Substitutions in a nanobody designed against selenoprotein B

The target is a glycine/betaine/sarcosine/D-proline family reductase selenoprotein B from Bacillota, possibly a single domain of it. The site spans a strand running from Ala25 to Lys28, the loop before it, and a helical face bearing Lys69, Leu73, Lys76 and Leu77.

Target sequence: MRVLLFFDQTQAGAGGKERPNVELAVEKGGIGSYHMFEKYIKQEGGLVLATMYCGNGYFFDHEEEVKRKVAGLATKLKADIVLCGPCFDYPDYSRMSAILAQYIEENTDTKAVAMFSKENEEVIKQYKYSVRIIKMPRKGGTGLNESLENMSKVLKAVVEDQPKSSYESFIY

Starting nanobody: QVQLQESGGGLVQAGGSLRLSCAASGSLLDDDWTTWYRQAPGKQREWVATMIGDDIPMYASSVEGRFTLSRDNAKNTVYLQMNSLKPEDTAVYYCNLKRDGDSYWGQGTQVTVSS

Numbering is sequential along each chain and follows no antibody scheme. All structures and binding effects are computed, not measured. Each design is compared with the parent sequence, the best one up to that point.

The first design combines I52M, M58F and D100A and is expected to be a stronger binder. In CDR2, Ile52 reaches only target Leu77, whereas methionine also meets Val26 and Leu73. Phe58 keeps the contact with Leu73 and adds Leu24, Val26 and Lys69, while position 100 still only grazes Lys28. Broader nonpolar coverage may explain the gain, though the individual contributions are unresolved. This becomes the parent sequence.

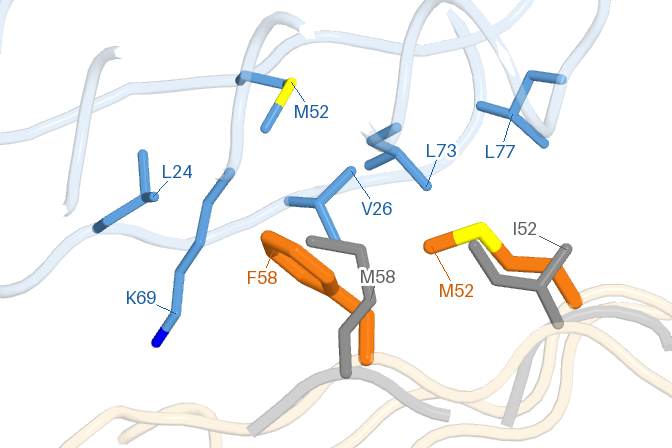
M58F and I52M near target Leu24, Val26, Lys69, Leu73 and Leu77, with old side chains gray, new ones orange and target residues blue. Here and below, any dashes link polar atoms that lie close in one sampled model; the description keeps to bonds found in a majority of the models.

Together, D31K, I56R and R99E are predicted to be very harmful, and no reliable pose emerges. In the parent sequence, the Asp31 backbone hydrogen-bonds to target Lys28, Ile56 rests against Lys76, and Arg99 brushes Lys28. Placing positive charges beside both lysines could cause repulsion.

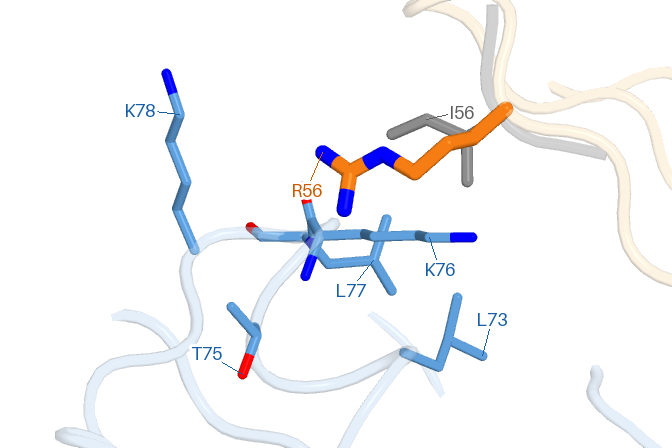
I56R, overlaid on the parent pose, near target Leu73, Lys76 and Leu77.

With M52V, I56Y and K98Y, the nanobody is expected to be a much weaker binder and cannot be placed with confidence. Tyrosine cannot reproduce the salt bridge from CDR3 Lys98 to target Glu27. The shorter Val52 and bulkier Tyr56 may also fit the helix poorly.

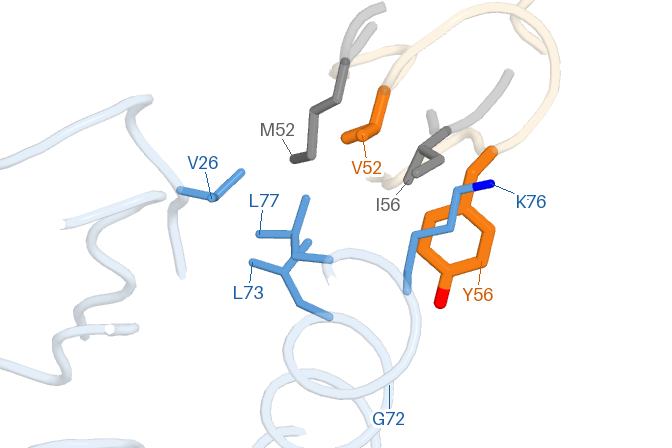
I56Y and M52V near target Val26, Leu73, Lys76 and Leu77.

The substitutions T50I, F58L and K98N are predicted to be harmful as a set. Ile50 packs against target Val26, which threonine scarcely reaches. However, Leu58 gives up Leu24 and Leu73, and Asn98 stays against Lys28 without the salt bridge to Glu27. Binder Tyr37 also loses its hydrogen bond to Glu27, and these losses plausibly outweigh the new packing.

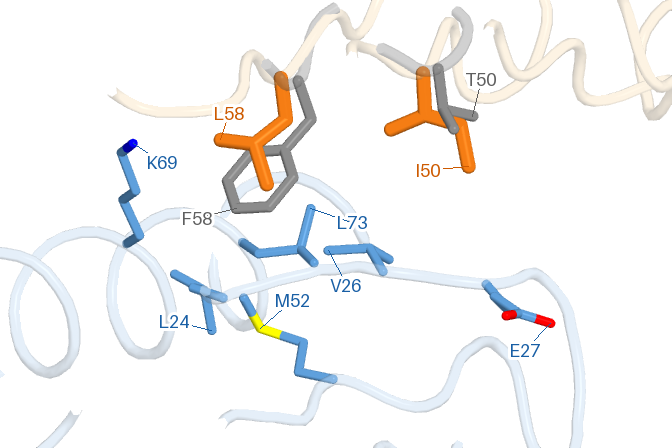
F58L and T50I near target Leu24, Val26, Glu27, Lys69 and Leu73.

A design carrying M52I, D54I and K98Y is expected to be a far weaker binder, with no dependable pose. Binder Asp54 has no stable target contact to lose, whereas Met52 sits among nonpolar side chains and Lys98 pairs with target Glu27. Removal of that charge pair is again a possible cause.

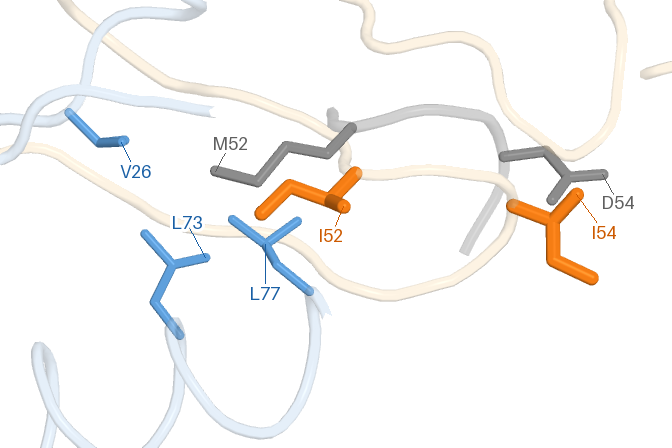
M52I and D54I, with target Val26, Leu73 and Leu77.

The combination of T34V, D54P and Y59M is predicted to be helpful. Positions 34 and 54 make no lasting target contact before or after, and position 59 remains at the fringe of target Lys69. The contacts do not explain the gain, although proline could stiffen CDR2. All three substitutions enter the parent sequence.

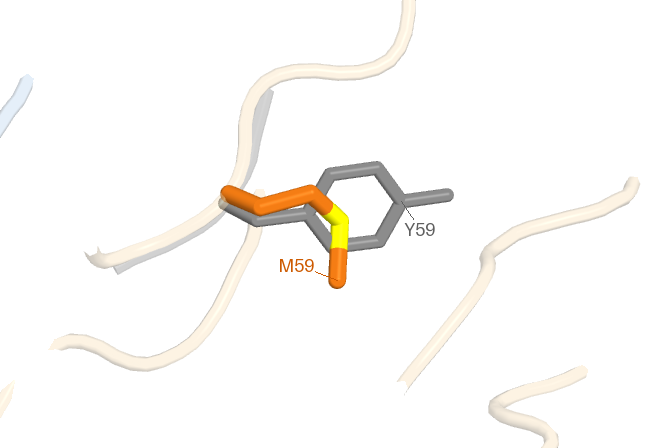
Y59M, with no target residue close enough to be drawn.

Introducing W33E, F58Y and M59H is predicted to be severely harmful and leaves the pose uncertain. Binder Trp33 normally lies against target Lys28, Ala50 and Leu77, and glutamate replaces its broad ring with a small charged group. Tyr58 would also bring a hydroxyl into the largely nonpolar surroundings of Phe58. Either could be costly, while Met59 has little contact to lose.

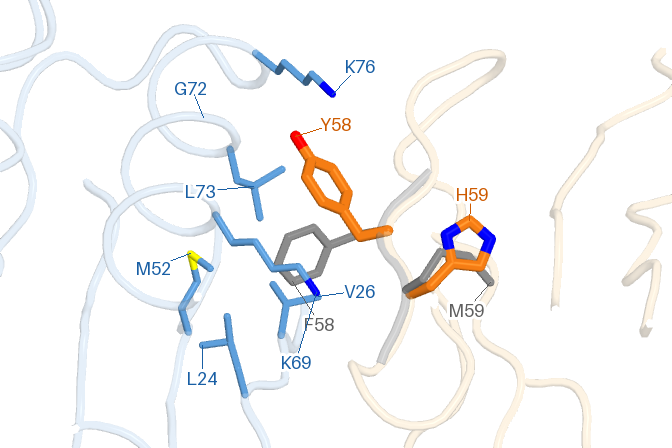
F58Y and M59H, overlaid on the parent pose, with target Leu24, Val26, Lys69 and Leu73.

The design with V34M, M52I and M59Y is expected to be a weaker binder. Ile52 keeps target Leu77 but loses Val26 and Leu73, and binder Ser61 loses a hydrogen bond to Lys69. Position 34 stays out of contact and position 59 stays marginal. Reduced packing may contribute, but so may undoing two substitutions from the preceding gain.

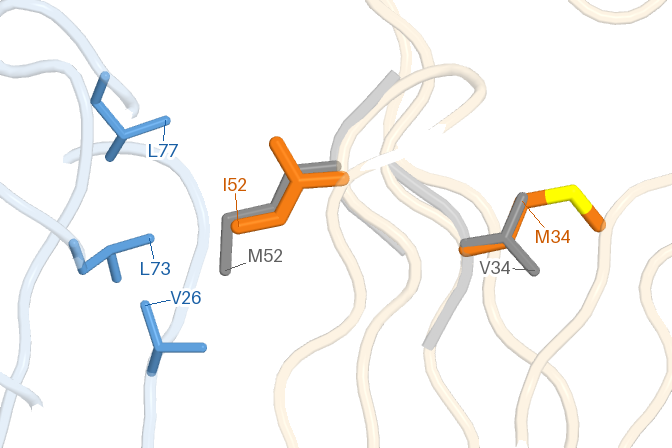
M52I and V34M, with target Val26, Leu73 and Leu77.

When M52I is joined by K98W and R99Q, the effect is predicted to be strongly harmful. Ile52 only skims target Leu73 and Leu77, and Gln99 loses the faint contact that arginine makes with Lys28. Trp98 lies against Lys28 but forms no salt bridge to Glu27, suggesting that bulk is no replacement for charge here.

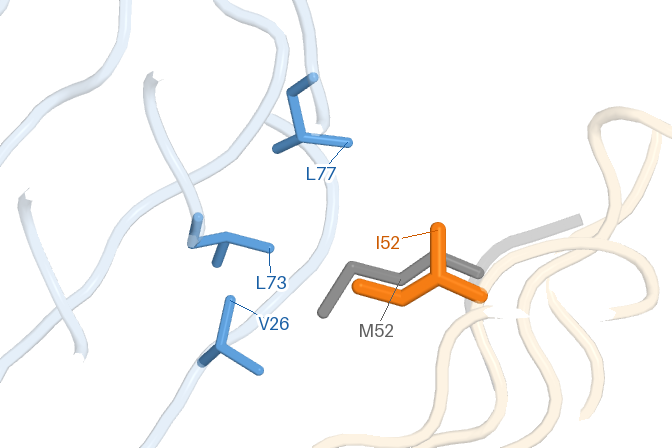
M52I near target Val26, Leu73 and Leu77.

A much weaker binder is expected from T50N, F58V and A100S. Asn50 gains a hydrogen bond to the backbone of target Val26, and position 100 remains peripheral. Val58, however, retains only a trace of contact with Leu73, where phenylalanine spans strand and helix. The new bond probably cannot make up for that lost packing.

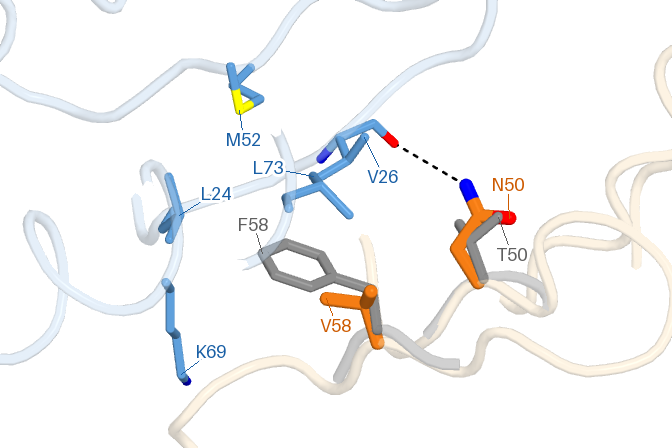
F58V and T50N near target Leu24, Val26, Lys69 and Leu73.

The set D31L, M52Q and A100Q is predicted to be very harmful, and no convincing complex forms. In the current parent sequence, Asp31 makes a salt bridge to target Lys28, which leucine cannot do. Gln52 would also put a polar amide among Val26, Leu73 and Leu77. Both are plausible liabilities, whereas Ala100 is hardly engaged.

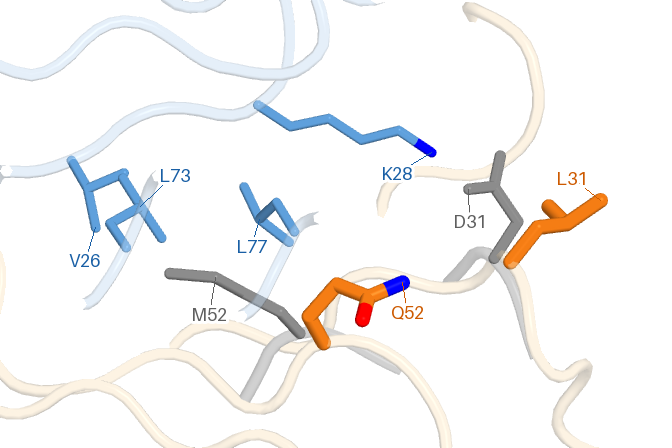
M52Q and D31L, with target Val26, Lys28, Leu73 and Leu77.

On its own, T50I is predicted to be helpful. Isoleucine turns a glancing contact with target Val26 into nonpolar packing, and binder Trp47 gains a hydrogen bond to the Val26 backbone. This apparently outweighs the contacts lost between Trp47 and Leu24, Met52 and Val26, and Phe58 and Leu73. The earlier setback involving T50I therefore probably comes from F58L, K98N or both. Ile50 joins the parent sequence.

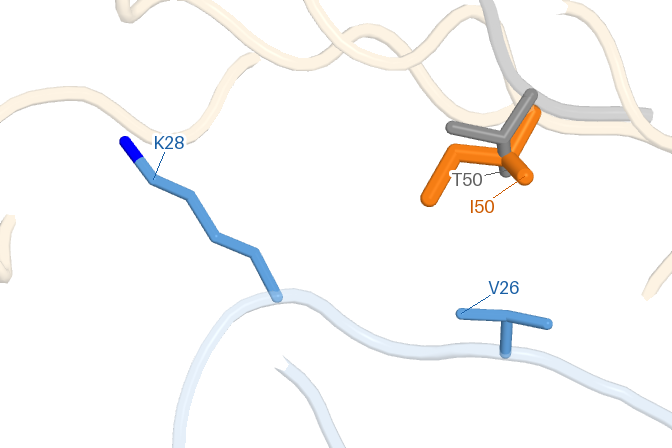
T50I beside target Val26 and Lys28.

With D31I, I50V and I56V, the design is expected to be a far weaker binder. The valines still meet target Val26 and Lys76, but Ile31 loses both the salt bridge and the backbone hydrogen bond to Lys28. The pose shifts, breaking the hydrogen bonds from binder Tyr37 to Glu27 and from Gln44 to Arg19. Asp31 may help hold the nanobody in register, though the shorter valines could also matter.

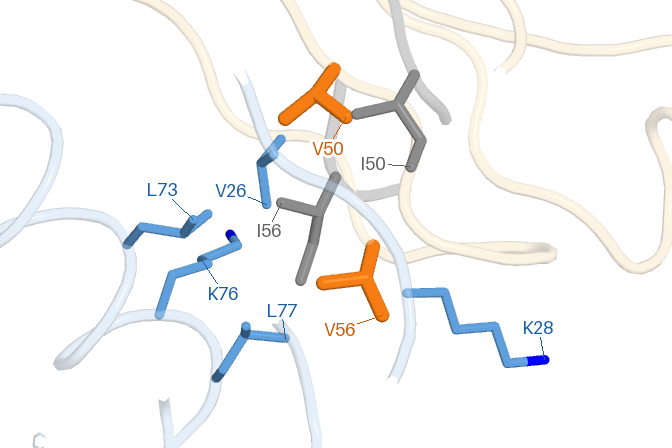
I56V and I50V, with target Val26, Lys28, Leu73, Lys76 and Leu77.

Combining M52R, I56D and F58Q is predicted to be highly harmful. In the parent sequence these positions cover target Leu24, Val26, Lys69, Leu73, Lys76 and Leu77, yet none of the replacements holds a stable contact. Even Asp56 fails to pair with Lys76. This surface seems to favor nonpolar partners despite its lysines.

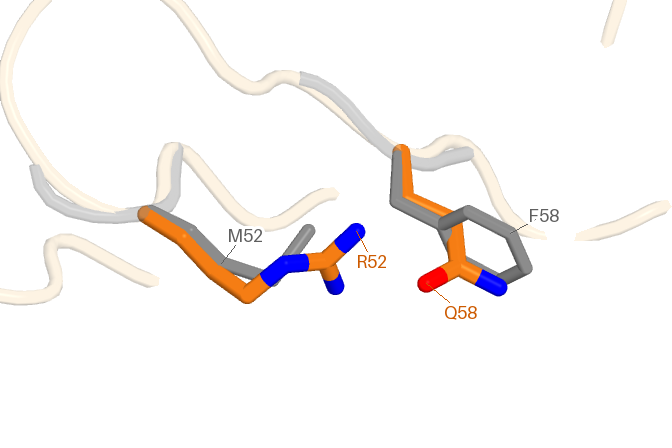
F58Q and M52R, with the parent overlaid on the new pose and no target residue close enough to be drawn.

Alone, M52I is predicted to be harmless, with essentially no change. Ile52 keeps target Leu73 and loses Leu77, while binder Phe58 regains Leu73 and Trp33 meets Glu27. With Ile50 present, either nonpolar residue appears adequate at position 52, so M52I need not be the cause of the earlier losses that include it. The parent sequence keeps methionine.

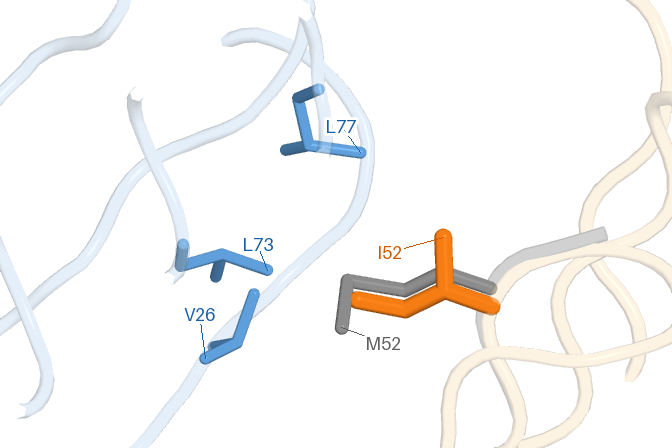
M52I beside target Val26, Leu73 and Leu77.

The best design carries T34V, T50I, I52M, D54P, M58F, Y59M and D100A. It has a confidently modelled interface and is expected to be a much stronger binder than the starting nanobody.

Final sequence: QVQLQESGGGLVQAGGSLRLSCAASGSLLDDDWVTWYRQAPGKQREWVAIMMGPDIPFMASSVEGRFTLSRDNAKNTVYLQMNSLKPEDTAVYYCNLKRAGDSYWGQGTQVTVSS

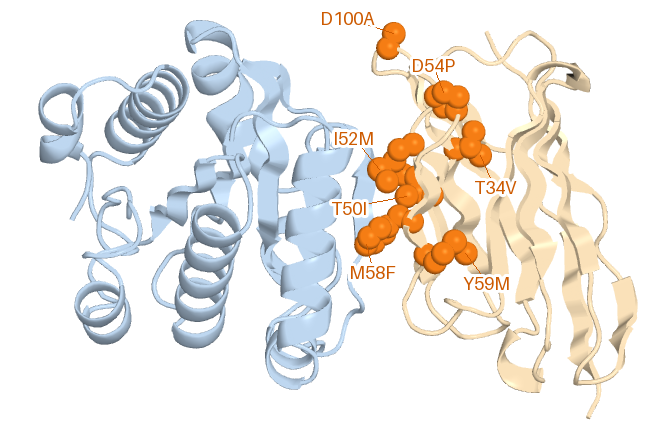
The final complex, with the target pale blue, the binder pale orange and side chains that differ from the start as orange spheres.

The predictions favor a nonpolar core against target Leu24, Val26, Leu73 and Leu77. On the binder, this means isoleucine at 50, the only individually demonstrated gain, together with methionine or isoleucine at 52 and phenylalanine at 58. Trp33 and Trp47 extend the packing, and Ile56 rests on target Lys76. Around this core, the predictions favor complementary charges, with binder Asp31 facing Lys28 and Lys98 facing Glu27. Framework Tyr37, Gln44, Ser61, Ser62 and Glu64 add polar contacts but are never varied. The changes to avoid, inferred from grouped substitutions, are removing the charge at 31 or 98, shrinking residue 58, and putting polar or charged side chains at 33, 52, 56 or 58.